Target, small ribosomal subunit protein uS7: MSDVTVRDPGLKRYICLKSMFLPHTEGRHEHKRFGKAEVPIVERLVNHLMKVGKNQGKKLMAMSIVKNAFEIIHLRTKQNPVQVLVEAIENAAPREETTRIAYGGIVYHQSVDVSPQRRVDLALRWITEGARLAAFGSPRSIEECLAEEIILAAEGNPRSYAISRKDEMERIAMASR

Starting minibinder, 78 residues: GEAERLFERVKELAREYAREFGDEETAERIIRLGRRLYRRYGEKGLRLLIKHLEEEPEMISVPLDHMERILDEQEAAQ

Folding the sequences together gives this model.
Amino acid sequence: MSDVTVRDPGLKRYICLKSMFLPHTEGRHEHKRFGKAEVPIVERLVNHLMKVGKNQGKKLMAMSIVKNAFEIIHLRTKQNPVQVLVEAIENAAPREETTRIAYGGIVYHQSVDVSPQRRVDLALRWITEGARLAAFGSPRSIEECLAEEIILAAEGNPRSYAISRKDEMERIAMASR
Amino acid sequence: GEAERLFERVKELAREYAREFGDEETAERIIRLGRRLYRRYGEKGLRLLIKHLEEEPEMISVPLDHMERILDEQEAAQ
């Protein structure tokens, strides 16, 4: 049994650790989302990876990319890849952001807290965007780039695209107080 | 053509950035990066830059840093 923990209590209910690949296929499972928090976190990563491509990339292709990236993460870190992903999400999840508001036709940016659900969504978005950007025009595979991005984010490393985005968003939000 | 249209869009977005954020150095950096991306990747390089500028211009420094790093690494490998 894999022991995966979510350290951030504010995110614990929003990171679903259920297995993505349930073998039970008799009839329709009631795993259909009634909210994003019920979707397994690995499946959410797959879905975000498809969104960054925004094309006919089939879910099976994105699943293969994630599976291969997890193999790389395990080989490089000797850790459970799901645990590494959870740590990456926790480090990349911003706590504050700005929103645009208008006063008398002038647009201002105002600091607001980020909801827990959006915190997880932003982290996943930036992890997959960072992987895609690193792979853009590079001979490195998307699997290698995704594995590296997840590892760097799990370390809190500023070379991570996701950590850079999180830090900048929070910096801008703090300046807008 | 299309390349000219994309370059004009990049320049327009850079000027908007300079006006909104008071940072002409970054506006020049955006234009220089647009030329580098076009030279290496053609039109798709310009579209990549435009996408980031349109989505969240206030956070543009992060994607600029990463795109420049990618280009710098590729030029060093020549």

The site centres on two helical stretches of the target, around L133 and from Y161 to I172, and a loop carrying F136. The binder meets it mainly with helix 4, the preceding loop, and parts of helices 2 and 3. All structures and effects on binding here are computed, not measured. Each step mutates the reference, the best binder so far.

Step 1. Does the M67R and E73L variant weaken or strengthen association with the target?

Prediction: Weakens it. In helix 4, M67 rests against target L133 and E73 grazes target R159. The variant cannot be placed reliably, so its contacts are unknown and neither mutation can be singled out.

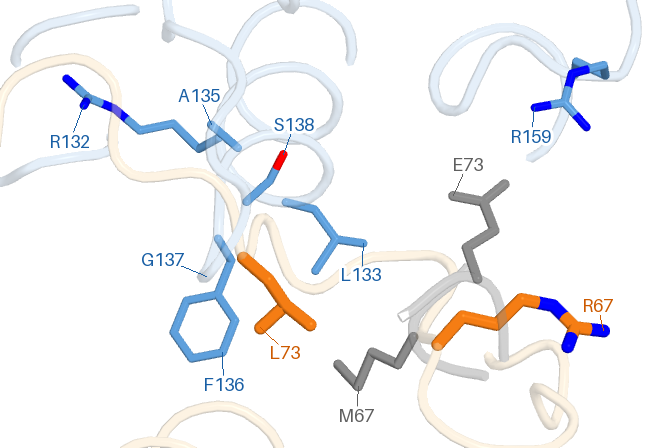
M67R and E73L overlaid on the reference pose near target L133 and R159, with old side chains gray, new ones orange and target residues blue. Dashes in these pictures mark polar contacts in a single prediction; only those that persist from model to model count as bonds in the text.

Step 2. Does E56D weaken or strengthen binding?

Prediction: Strengthens it greatly. Both glutamate and aspartate at this loop position form a salt bridge with target R165. The shorter side chain may hold that pairing with less flexibility to lose. E56D joins the reference.

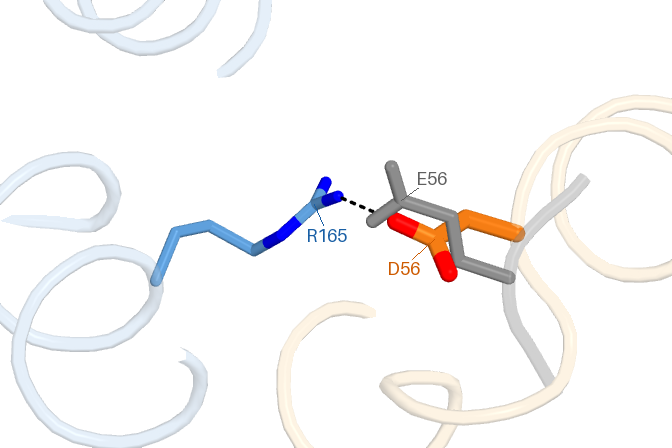
E56D beside target R165.

Step 3. What do S61A and M67F do to affinity?

Prediction: Lower it sharply. In helix 4, S61 skims target E168 and M67 contacts target L133. No dependable arrangement emerges for the variant, so the lost hydroxyl, the rigid ring or both could be responsible.

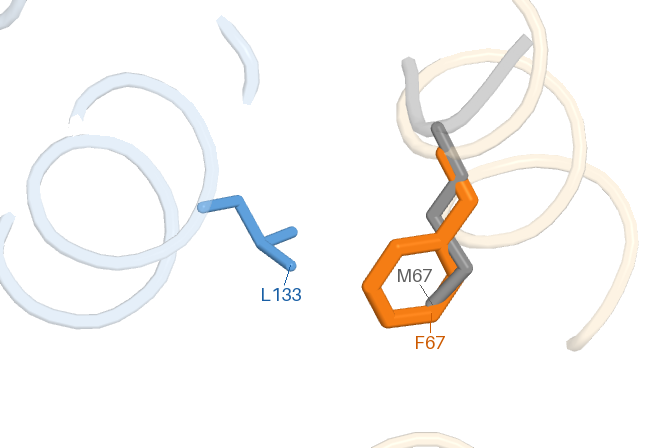
M67F beside target L133.

Step 4. Does the S61R variant weaken or strengthen association?

Prediction: Strengthens it greatly. Like serine, arginine only brushes target E168 here, so direct contacts do not explain the gain, though attraction between opposite charges is plausible. S61R is carried forward with E56D.

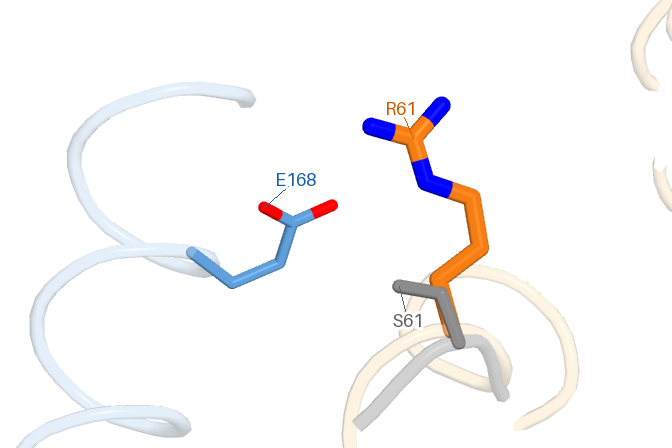
S61R beside target E168.

Step 5. Does F21I weaken or strengthen binding?

Prediction: Weakens it. Neither residue at this helix 1 position keeps contact with the target. However, binder E58 loses its packing against target I172, and binder E73 its salt bridge with target R159, suggesting an indirect effect on how the binder sits.

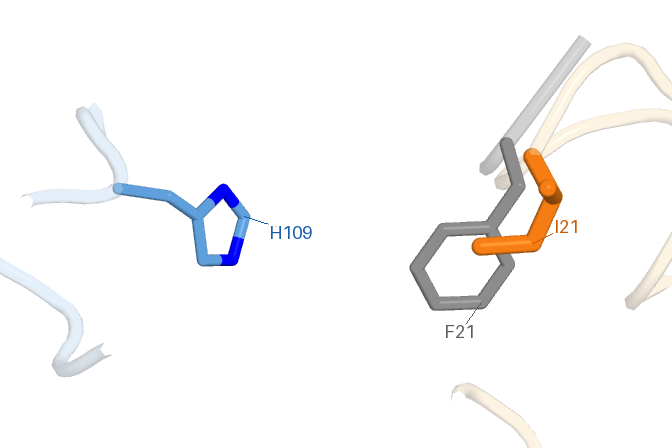
F21I with target H109.

Step 6. What do F21L and P63M do to affinity?

Prediction: Lower it sharply. Position 21 still has no lasting target contact. In helix 4, P63 grazes target L133 and Y161, whereas methionine settles against that leucine. Binder E58 again loses target I172, and binder E55 leaves the similarly charged target E129. Either mutation might alter the binder's shape.

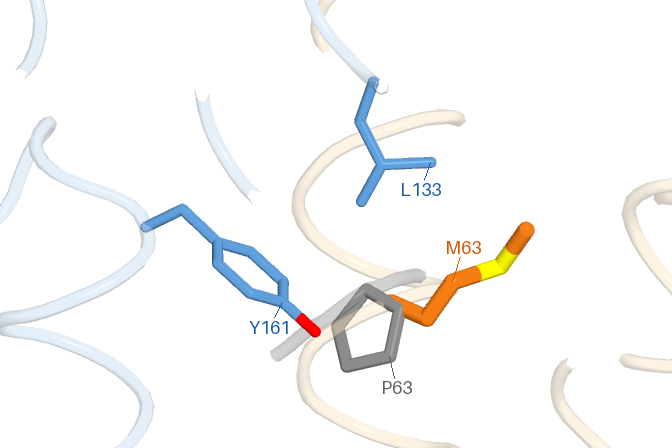
P63M near target L133 and Y161.

Step 7. Does the H66F variant weaken or strengthen association?

Prediction: Does neither. In helix 4, H66 lies against target Y161 and hydrogen-bonds to the backbone of target R159. Phenylalanine keeps the former contact and trades the bond for packing against target L133, apparently an even exchange. Histidine stays.

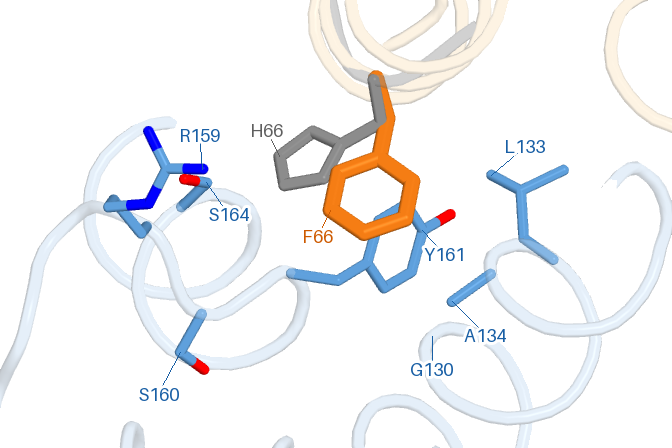
H66F among target L133, R159 and Y161.

Step 8. Do Y41S and E58Y weaken or strengthen binding?

Prediction: Weaken it greatly. In helix 2, Y41 covers target F136 and G137, contacts that serine loses. Binder K44 also leaves target F136. In the loop, Y58 retains target I172 and adds target H109. Elsewhere, binder L37 reaches target F136, while binder H66 and Q74 gain hydrogen bonds, but these additions evidently do not compensate.

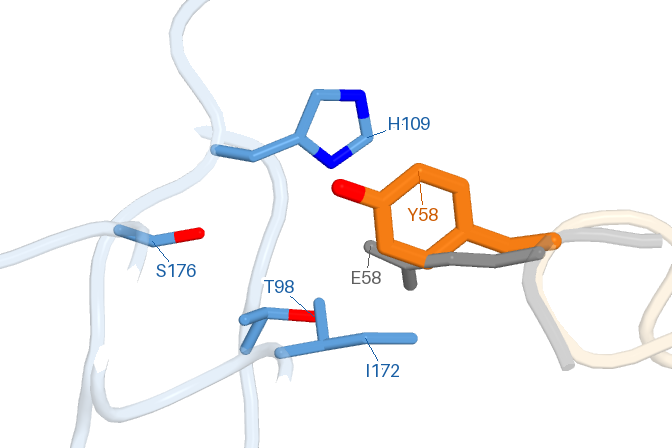
E58Y in the double variant, near target H109 and I172.

Step 9. What does E58Y alone do to affinity?

Prediction: Lowers it. Tyrosine again keeps target I172 and adds target H109, so the contacts leave the decline unexplained. The larger drop in step 8 suggests that Y41S carries its own cost.

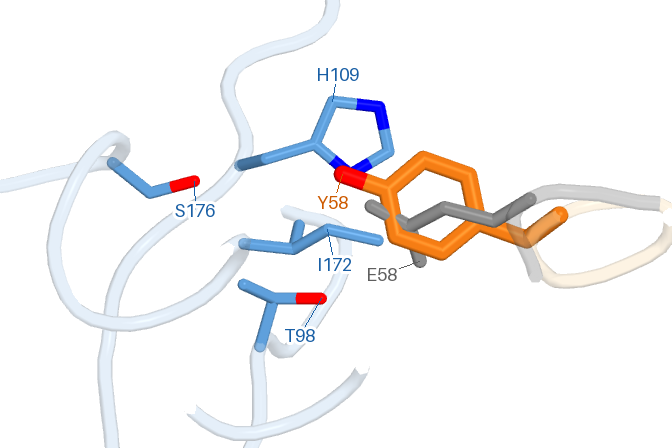
E58Y near target T98, H109 and I172.

Step 10. Does the E20F variant weaken or strengthen association?

Prediction: Weakens it greatly. Neither side chain at this helix 1 position holds a target contact in this comparison, leaving the cause unclear. E20 does pair with target R100 in the starting design, so its charge may matter.

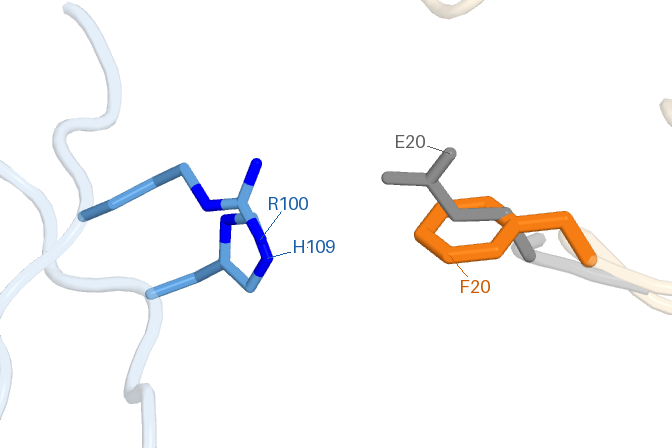
E20F with target R100 and H109.

Step 11. Do E58M and I70R weaken or strengthen binding?

Prediction: Strengthen it. Methionine preserves the loop's contact with target I172. In helix 4, isoleucine's packing against target L133 gives way to arginine's hydrogen bonds with the backbone of target L133, A134 and F136. Binder H66 also gains a hydrogen bond to target S164. Arginine may suit the exposed carbonyls where the target helix ends, but neither mutation is tested alone. Both enter the reference.

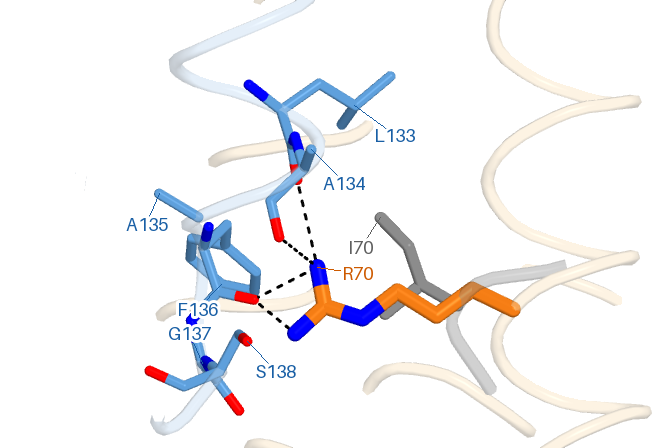
I70R near target L133, A134 and F136.

Step 12. What do K44R and M59Q do to affinity?

Prediction: Nothing meaningful. In helix 3, arginine leans on target F136 as lysine does. In the loop, glutamine keeps methionine's contacts with target R165, E168 and M169, adding a hydrogen bond to the first. Packing increases elsewhere, but binder H66 and R70 lose hydrogen bonds to target S164 and L133 respectively, perhaps cancelling the gains. Neither mutation is kept.

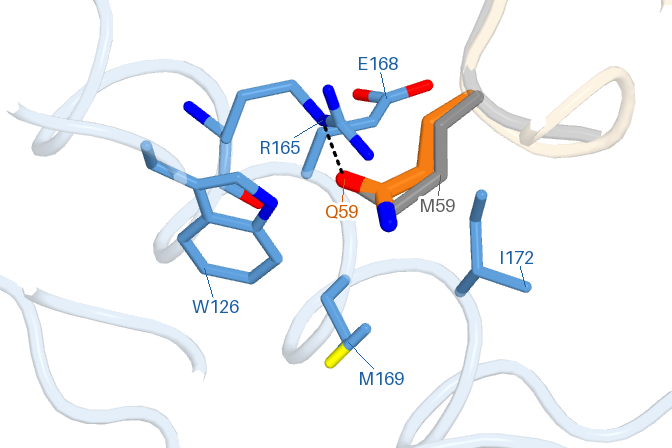
M59Q in the double variant, near target R165, E168 and M169.

Step 13. Does the Y41L and R70E variant weaken or strengthen association?

Prediction: Weakens it. Leucine preserves tyrosine's contacts with target F136 and G137. Glutamate touches target A134 and forms a salt bridge with target R140, but cannot donate arginine's hydrogen bonds to the backbone. That loss is a plausible cause, although Y41L may contribute.

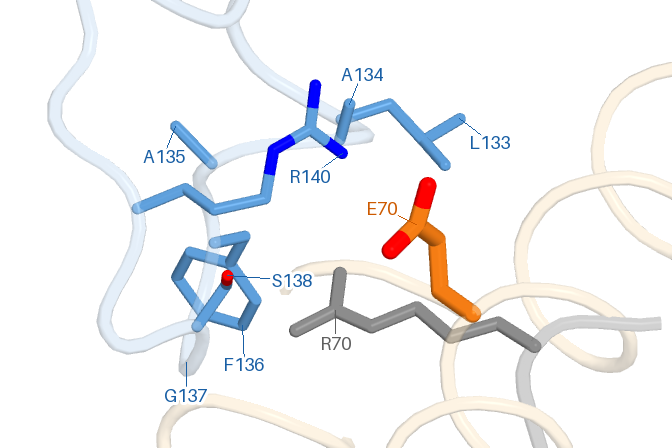
R70E near target L133, A134, F136 and R140.

Step 14. Does M59Q alone weaken or strengthen binding?

Prediction: Neither; it's steady. Glutamine again keeps methionine's packing and hydrogen-bonds to target R165, while binder H66 loses its bond to target S164. These changes may balance, and M59 stays.

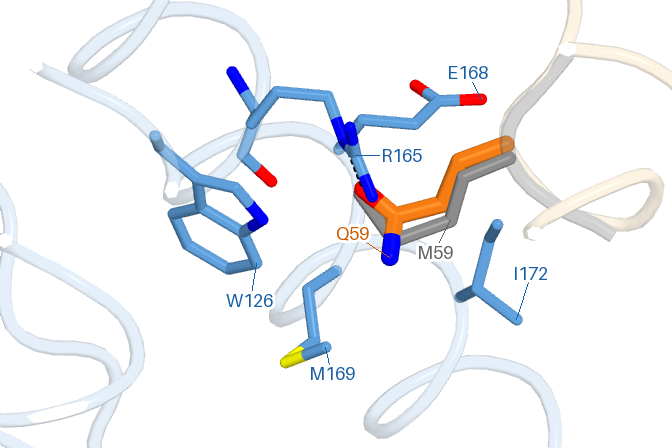
M59Q among target R165, E168 and M169.

Step 15. What does H66F do to the affinity of the current reference?

Prediction: Nothing meaningful. Phenylalanine keeps target Y161 and spreads across target L133, R159, S160 and S164, but gives up histidine's hydrogen bond. Binder R70 loses its bond to target L133, and binder E73 its salt bridge with target R159. Broader packing seems only to offset these losses, and H66 stays.

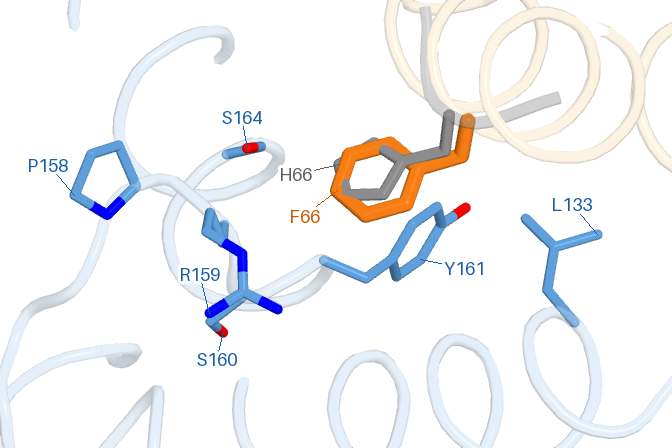
H66F among target L133, R159, S160, Y161 and S164.

Step 16. Does the F7M variant weaken or strengthen association?

Prediction: Does neither. This helix 1 position has no persistent target contact with either side chain, and methionine may be an adequate hydrophobic substitute. The reference is unchanged.

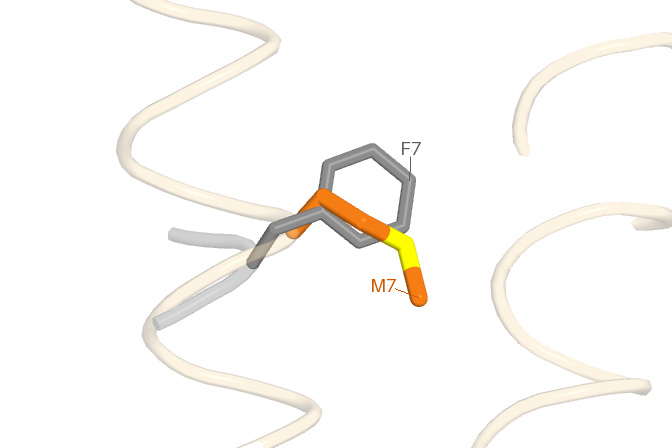
F7M, with no target residue close enough to be drawn.

The best design overall comes from step 11. It carries E56D, E58M, S61R and I70R, has a confidently modelled interface, and is predicted to bind far better than the start.

Its sequence: GEAERLFERVKELAREYAREFGDEETAERIIRLGRRLYRRYGEKGLRLLIKHLEEDPMMIRVPLDHMERRLDEQEAAQ

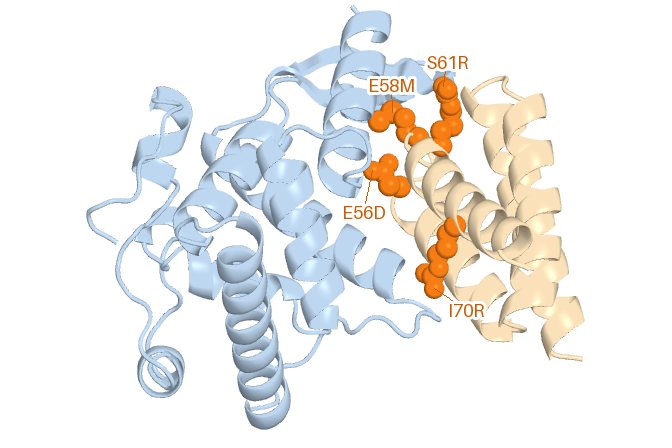
The final complex, with the target pale blue, the binder pale orange and the mutated side chains as orange spheres.

For this target, the predictions favor a hydrophobic contact surface supported by charged side chains. Binder Y41, K44 and L48 cover target F136, binder M67 meets target L133, and binder M58, M59, V62 and H66 line the target helix from Y161 to I172. The clearest gains come from aspartate at 56, facing target R165, and arginine at 61, which forms a salt bridge with target E168 in the final model. Methionine at 58 and a backbone-bonding arginine at 70 are favored as a pair. Glutamine at 59 and phenylalanine at 66 are tolerated without benefit.

The predictions also favor keeping binder E20, which pairs with target R100 in the final model, and binder F21, despite its lack of direct contact. They argue against tyrosine at 58 and, less certainly because the mutations come in pairs, against serine at 41, glutamate at 70, or replacing binder P63 or M67.